Substitutions in a minibinder designed against an ArsR family regulator

The target was a bacterial DNA-binding transcriptional regulator of the ArsR family.

Target sequence: MVDDRHTNLDEVFHALADTTRRAMIARLASGEHTVGELARPFEMSLNAAVKHVKVLERAGLLRRRVQGRAHFCSLDARPLKEAAAFVRAYEGFWSDRLDALDSLLRQTSRPES

Starting binder sequence: SDEEVEEVAAELVDSVIEQFGDLKLQASFLAFMVSGRSPRVIAAIRKQAEKRDPELAELFDEYLQ

Predicted complex (target, then binder):
């Protein structure tokens, strides 16, 4: 039976719930990369990078192409379009409230009140 | 103040619960929204999620890991 959660939005938001994975998506937007190349700027092990790649792949954000021993990763941005549509109506509301929480909870340079 | 933090965090969590009928989508979206924010922001959101549904808080933790 095919996956009846066509949008796959919970997996997309899971993939986006990590700053490193968001940076990897940004790099993939500018071209194809091997898993090793994706790992390099973050000084992570190849095994750690593979874990991130699997999360991106499960979300449908990353396509993998095998050529010989090389695994090339490319971006599939279609799930991002669906995720963006979901957040568009609330972008200002959510951003404003999260910024307010950050401000209220800052501990060192700001008094409460 | 602590009251203001609770009110803003509650408003955020309640709007996500109202907007999405799916617990996994609620949790994953909350995790996405707070990822990269300070630990105190994350804790404030988690506290409000747990008050409404402990399973929501558990999924939130999993998605944020």
């Amino acid at each position: 039976m095919v996956d009846d959660r066509h949008t796959n939005l919970d997996e997309v938001f899971h993939a986006l719930a990590d700053t490193t994975r968001r940076a990897m998506i940004a790099r993939l937007a500018s071209g194809e990369h091997t898993v090793g190349e994706l790992a390099r700027p973050f000084e992570m092990s190849l095994n750690a990078a593979v874990k991130h790649v699997k999360v991106l792949e499960r979300a449908g954000l990353l396509r993998r192409r095998v050529q010989g021993r090389a695994h090339f990763c490319s971006l599939d941005a279609r799930p991002l379009k669906e995720a963006a549509a979901f957040v568009r109506a609330y972008e200002g509301f959510w951003s404003d409230r999260l910024d307010a929480l950050d401000s209220l909870l800052r501990q060192t340079s700001r008094p409460e009140s | 103040s602590d009251e203001e933090v609770e009110e803003v965090a509650a408003e955020l969590v309640d709007s996500v619960i109202e907007q999405f009928g799916d617990l996994k989508l609620q949790a994953s979206f909350l995790a996405f929204m707070v990822s990269g924010r300070s630990p105190r922001v994350i804790a404030a959101i988690r506290k409000q999620a747990e008050k409404r549904d402990p399973e929501l808080a558990e999924l939130f933790d999993e998605y944020l890991q």

All structures and effects on binding described here were computed, and none was measured.

The first mutant combined the binder substitutions S28→N and R37→K and was a poorer predicted binder than the starting design, which remained the reference. In the reference, S28 in helix 2 lay against target D10 and F13 and hydrogen bonded to the D10 backbone. The binder's loop residue R37 rested on target L98 and formed salt bridges with D99 and D102. The mutant could not be placed reliably on the target. Asparagine may have been too bulky, or lysine less able to span the acidic pair, but the effects could not be separated.

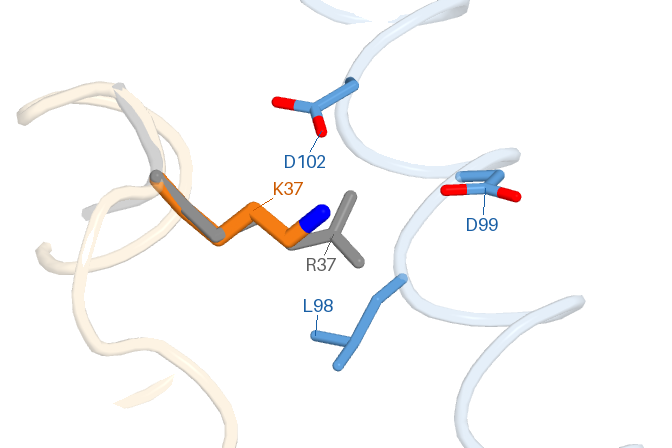
R37→K near target L98, D99 and D102, with the mutant overlaid on the reference pose, the old side chain in gray, the new one in orange and target residues in blue. In every panel, a dashed line is a polar contact in that particular model; the discussion ignores those that don't recur across predictions.

L25→F, in helix 2 of the binder, was predicted to be deleterious. The leucine had made hydrophobic contact with target L9 and F13, whereas the mutant's binding geometry was too uncertain to interpret. Since phenylalanine is also nonpolar, its larger, flatter shape was the more likely difficulty.

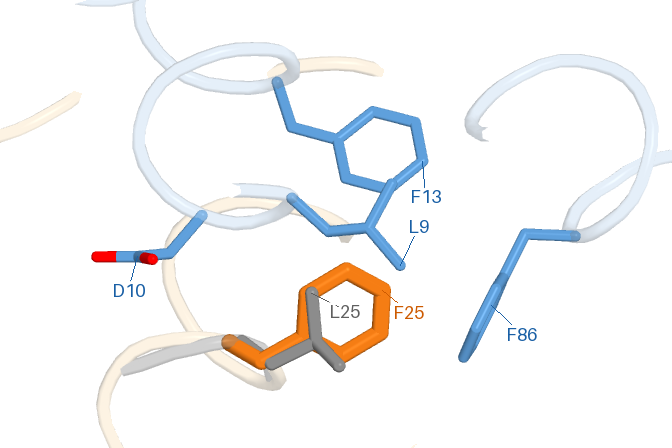
L25→F overlaid on the reference pose, with target L9, D10, F13 and F86.

A binder carrying R37→I and R40→V was predicted to bind more weakly. Alongside the salt bridges of R37, the reference had used R40 in helix 3 to contact target L105 and hydrogen bond to its backbone. No dependable arrangement emerged for the mutant. Short aliphatic side chains can supply neither kind of polar interaction, which offered a plausible explanation without showing which arginine mattered more.

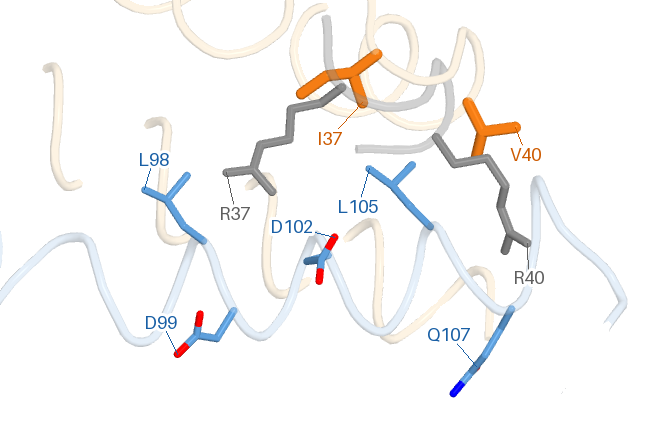
R37→I and R40→V with target L98, D99, D102, L105 and Q107.

The helix 2 substitution L30→I was predicted to stabilize the complex, and this mutant became the reference. Leucine had made no consistent contact with the target, but isoleucine reached target W94. Elsewhere, binder L12 gained contact with target F93, binder F20 with target Y90 and binder F29 with target F86, while binder M33 lost target L98. Moving the side-chain branch closer to the backbone appeared to improve the fit against this aromatic surface without adding bulk.

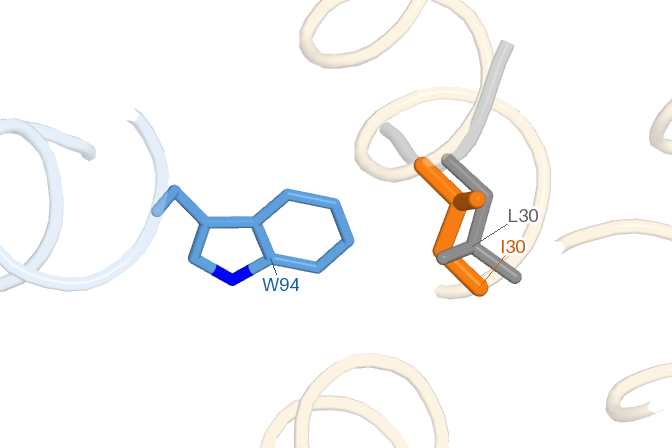
L30→I beside target W94.

With A9→E in helix 1, the design was a poorer predicted binder. The alanine had only grazed target L101, and glutamate lay more fully against it. The backbone of binder Q65 gained a hydrogen bond to target R21, and binder V41 lost contact with target L105. Holding a carboxylate against a leucine, which cannot replace the water the charge gives up, probably cost more than the added contact returned.

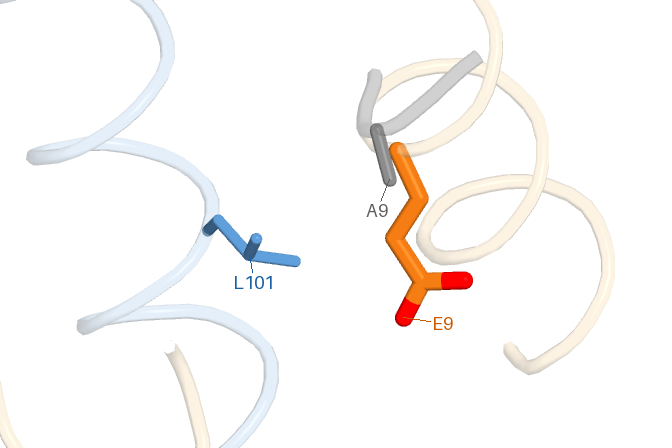
A9→E beside target L101.

Together, A31→F and R37→T were predicted to destabilize the complex severely. Binder A31, in helix 2, had been in marginal contact with target A17, while binder R37 had lain against target L98 and paired with D99. The mutant had no trustworthy modelled position. A phenyl ring may have crowded the interface, and threonine could not preserve the salt bridge, so either substitution or both could have been responsible.

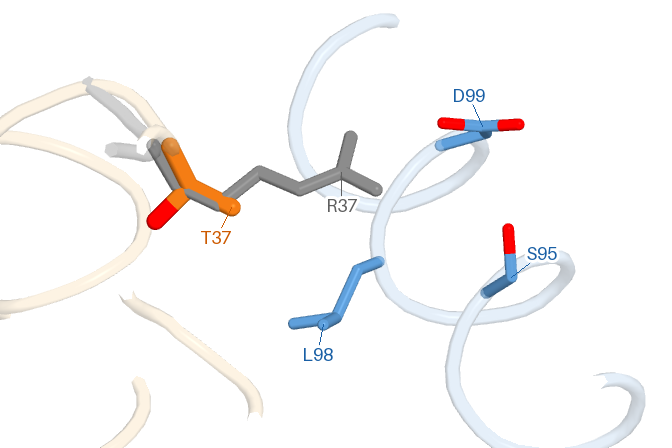
R37→T overlaid on the reference pose, with target S95, L98 and D99.

The V41→M mutant, altered in helix 3, was predicted to bind more weakly. Valine had sat against target L101, D102 and L105. Methionine kept L101 and D102 but exchanged L105 for L98, and binder L12 lost its contact with target F93. The compact valine seemed to suit this stretch of target helix better than a longer, more flexible chain.

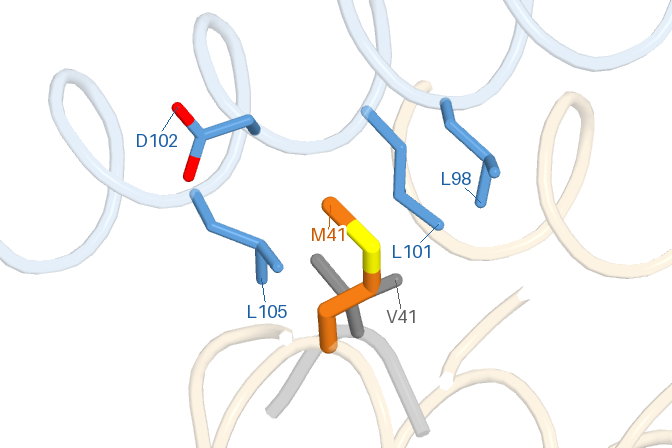
V41→M with target L98, L101, D102 and L105.

F29→A, in helix 2, was predicted to be deleterious. The binder's phenylalanine had occupied a hydrophobic site formed by target F13, F86, V87, Y90 and W94, of which alanine reached only F13. Removing the ring presumably left this largely aromatic site underfilled.

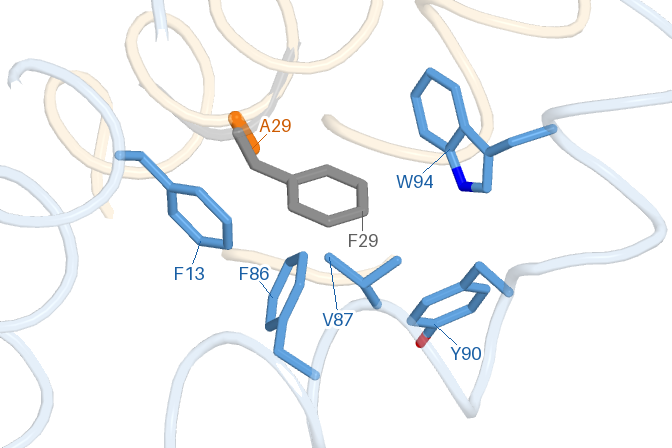
F29→A among target F13, F86, V87, Y90 and W94.

Pairing D22→T with F29→L gave a poorer predicted binder. Binder position 22, in a loop, made no persistent target contact with either side chain. Leucine at position 29, like alanine, retained only target F13. Binder K24 and S28 also ceased to lie against target D10, although binder R40 gained a hydrogen bond to target T108. The pattern suggested that hydrophobicity alone could not replace the ring, but a contribution from D22→T could not be excluded.

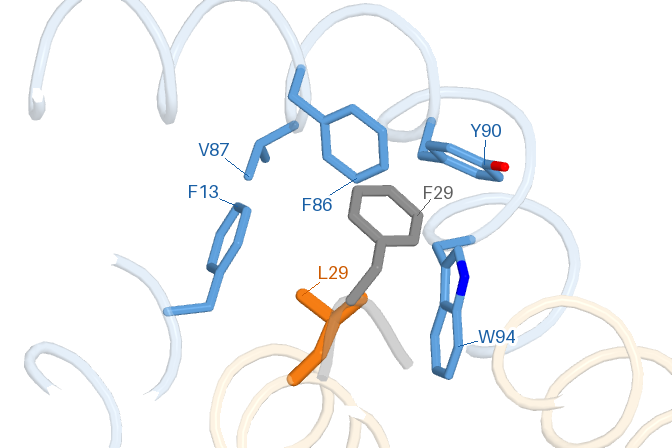
F29→L among target F13, F86, V87, Y90 and W94.

The S28→K mutant was predicted to bind far more weakly. The binder's serine had fitted against target D10 and F13, and the lysine version could not be positioned with confidence. A positive charge might have seemed a good partner for target D10, but the result pointed to a shortage of room. This reading also agreed with the earlier double mutant containing asparagine here.

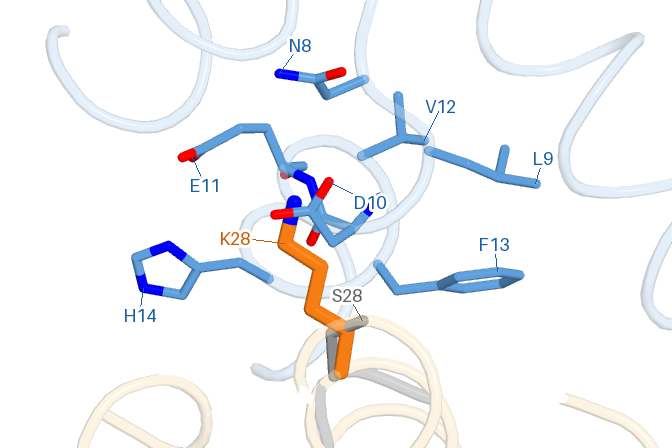
S28→K overlaid on the reference pose, with target residues N8 through H14.

In helix 1, A9→L was predicted to be strongly deleterious. The binder's alanine lay just within reach of target L101, so a larger hydrophobic group might have been expected to extend the contact, yet no reliable complex was obtained. With both glutamate and leucine disfavored, the simplest inference was that this position needed a small side chain.

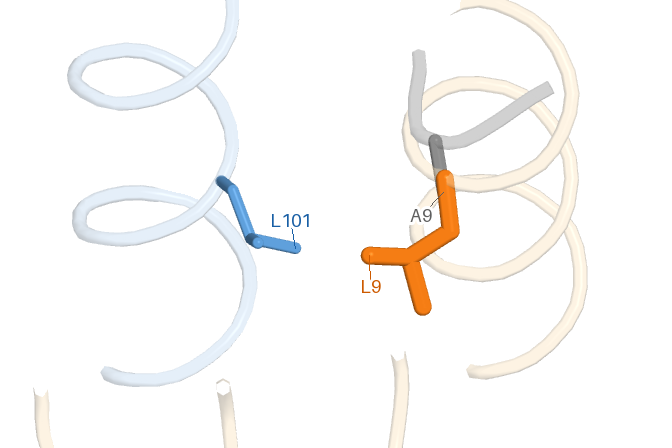
A9→L beside target L101.

F32→W, in helix 2, produced a much poorer predicted binder. Phenylalanine had nestled among target F13, L16, A17 and V87. The mutant's placement was too doubtful to assign new contacts, but a site well matched to a phenyl ring may have been unable to admit the wider indole.

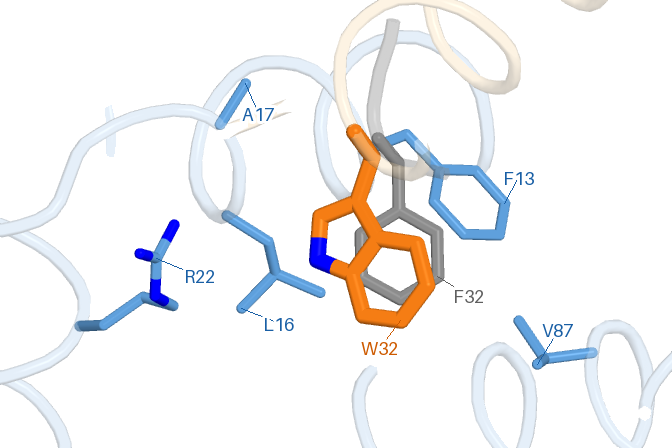
F32→W with target F13, L16, A17, R22 and V87.

The charge reversal K47→E in helix 3 was predicted to be neutral and was not carried forward. Neither side chain engaged the target consistently, in keeping with a position outside the interface. A hydrogen bond from binder Q19 to target Y90 disappeared without evident cost.

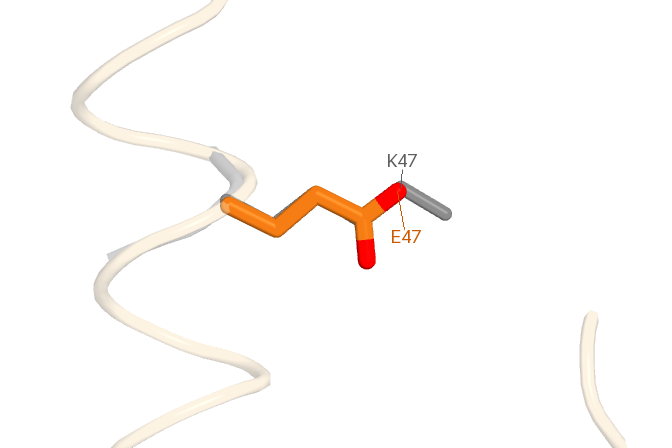
K47→E, with no target residue near enough to be drawn.

E11→F, in the binder's first helix, was predicted to destabilize the complex. Glutamate had lain against target F93 and formed a salt bridge with target R97. Phenylalanine touched both residues but could not pair with the charge. Binder L25 also lost target F86, and binder S35 lost target A17. The ring apparently did not compensate for the ionic interaction.

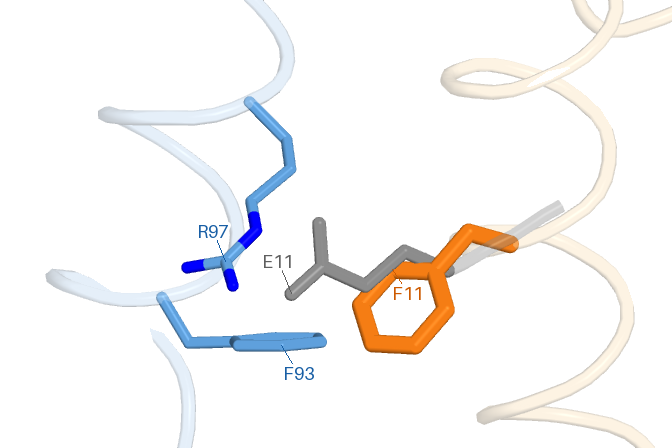
E11→F with target F93 and R97.

The mutant combining S1→G and A49→L was predicted to bind more tightly and became the reference, retaining L30→I. The binder's N-terminal serine had brushed target L104 and T108, and glycine brushed only T108. Position 49, in helix 3, had no regular target contact before or after, and binder F29 lost its contact with target W94. These contacts did not explain the gain, which could not be assigned to either substitution.

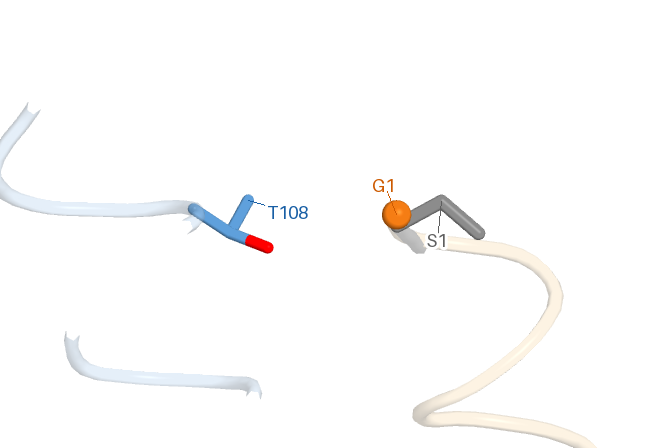
S1→G near target T108.

Introducing E4→W and E11→Q into helix 1 gave a far poorer predicted binder. Tryptophan at position 4 lay against target L104, as glutamate had. At position 11, glutamine replaced the salt bridge to target R97 with a hydrogen bond and lost contact with target F93. This again suggested a preference for a negative charge there, although the tryptophan may have accounted for some or much of the decline.

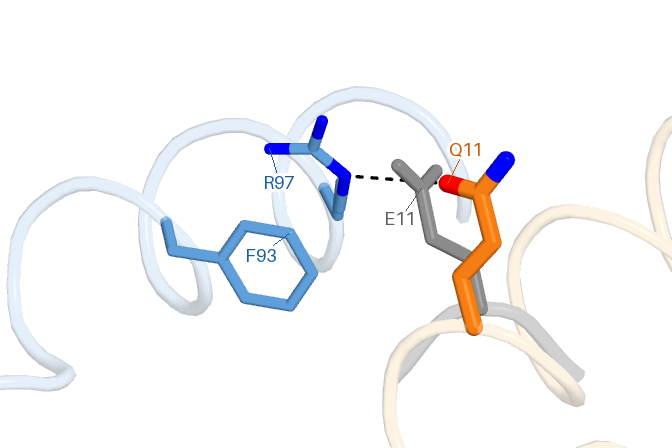
E11→Q with target F93 and R97.

F29→W was predicted to be beneficial and was added to the reference. Tryptophan preserved the phenylalanine's contacts with target F13, F86, V87 and Y90 and recovered the contact with W94. The gain came despite binder D22 approaching the similarly charged target D10. Taken with the alanine and leucine mutants, the result suggested that this site rewarded an aromatic group broad enough to span it, in contrast to the site around binder F32.

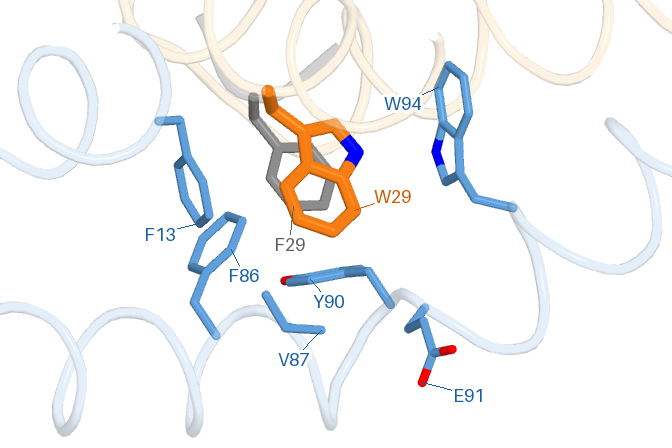
F29→W among target F13, F86, V87, Y90, E91 and W94.

Q19→R, together with the reversion W29→F, was predicted to destabilize the complex greatly. Arginine at position 19, in helix 1, rested on target Y90 just as glutamine had, while phenylalanine at position 29 gave up target W94. Binder A9 lost target L101, although binder E11 packed more closely with target R97 and binder S15 gained a hydrogen bond to target W94. The preceding mutant implied that the reversion carried part of the cost, but the arginine's own effect was not isolated.

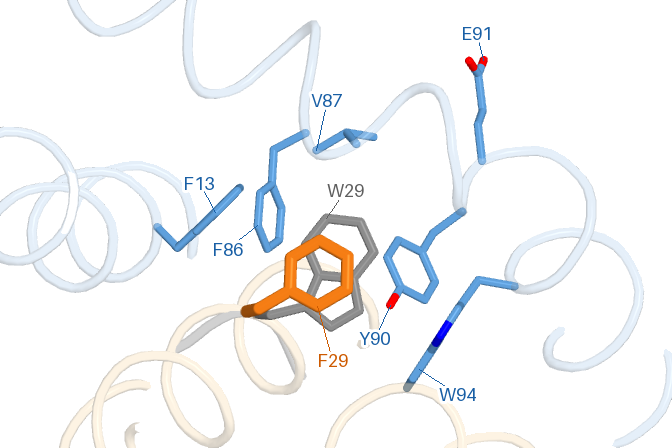
W29→F among target F13, F86, V87, Y90, E91 and W94.

The helix 4 substitution F60→L yielded a better predicted binder, which became the reference. Neither residue made sustained contact with the target, and the only contact gained was closer packing of binder E11 against target R97. An adjustment among the binder's own helices was conceivable, but the interface offered no clear explanation.

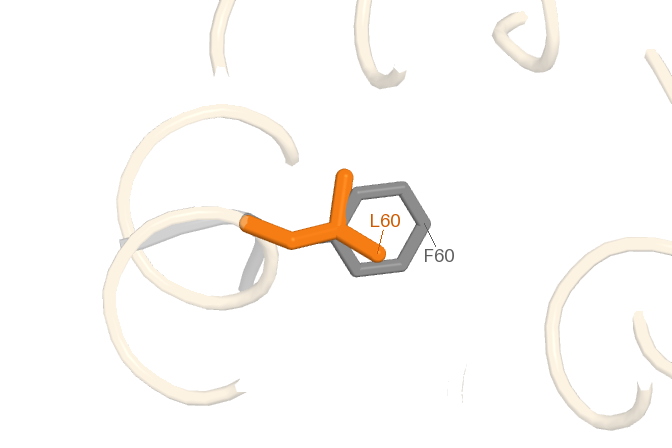
F60→L, with no target residue near enough to be drawn.

This design was the best overall, carrying S1→G, F29→W, L30→I, A49→L and F60→L. It was predicted to bind far more tightly than the starting design, and its interface was modelled with confidence.

Final binder sequence: GDEEVEEVAAELVDSVIEQFGDLKLQASWIAFMVSGRSPRVIAAIRKQLEKRDPELAELLDEYLQ

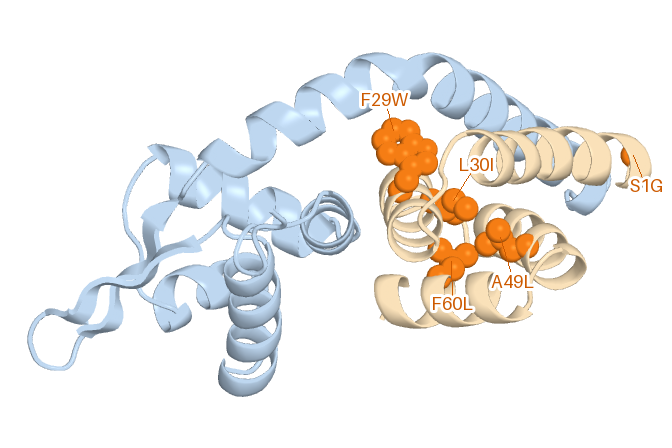
The whole final complex, with the target in pale blue, the binder in pale orange and side chains that differ from the start as orange spheres.

Overall, the predictions favored a closely fitted hydrophobic interface centered on binder helix 2. Position 29 did best with tryptophan, spanning target F13, F86, V87, Y90 and W94, and position 30 with isoleucine against target W94. Leucine was preferred at position 25, beside target L9, F13 and F86, and phenylalanine at position 32, beside target F13, L16 and V87. Binder V5, V8, L12, V16, M33, V41 and I45 extended the nonpolar surface along the target helix from W94 to L105. Of these, only position 41 was varied, and valine was favored over methionine.

Around this core, the predictions favored glutamate at binder position 11, paired with target R97. They also supported keeping binder R37 beside target D99 and binder R40 beside target L105 and S109, although these arginines were replaced only in double mutants. Positions away from the interface, such as 60, could also improve predicted binding. The changes to avoid, according to the predictions, were removing the salt bridges, shrinking the aromatic residue at 29, enlarging the residues at 25 or 32, and putting larger side chains in place of the binder's small A9 and S28.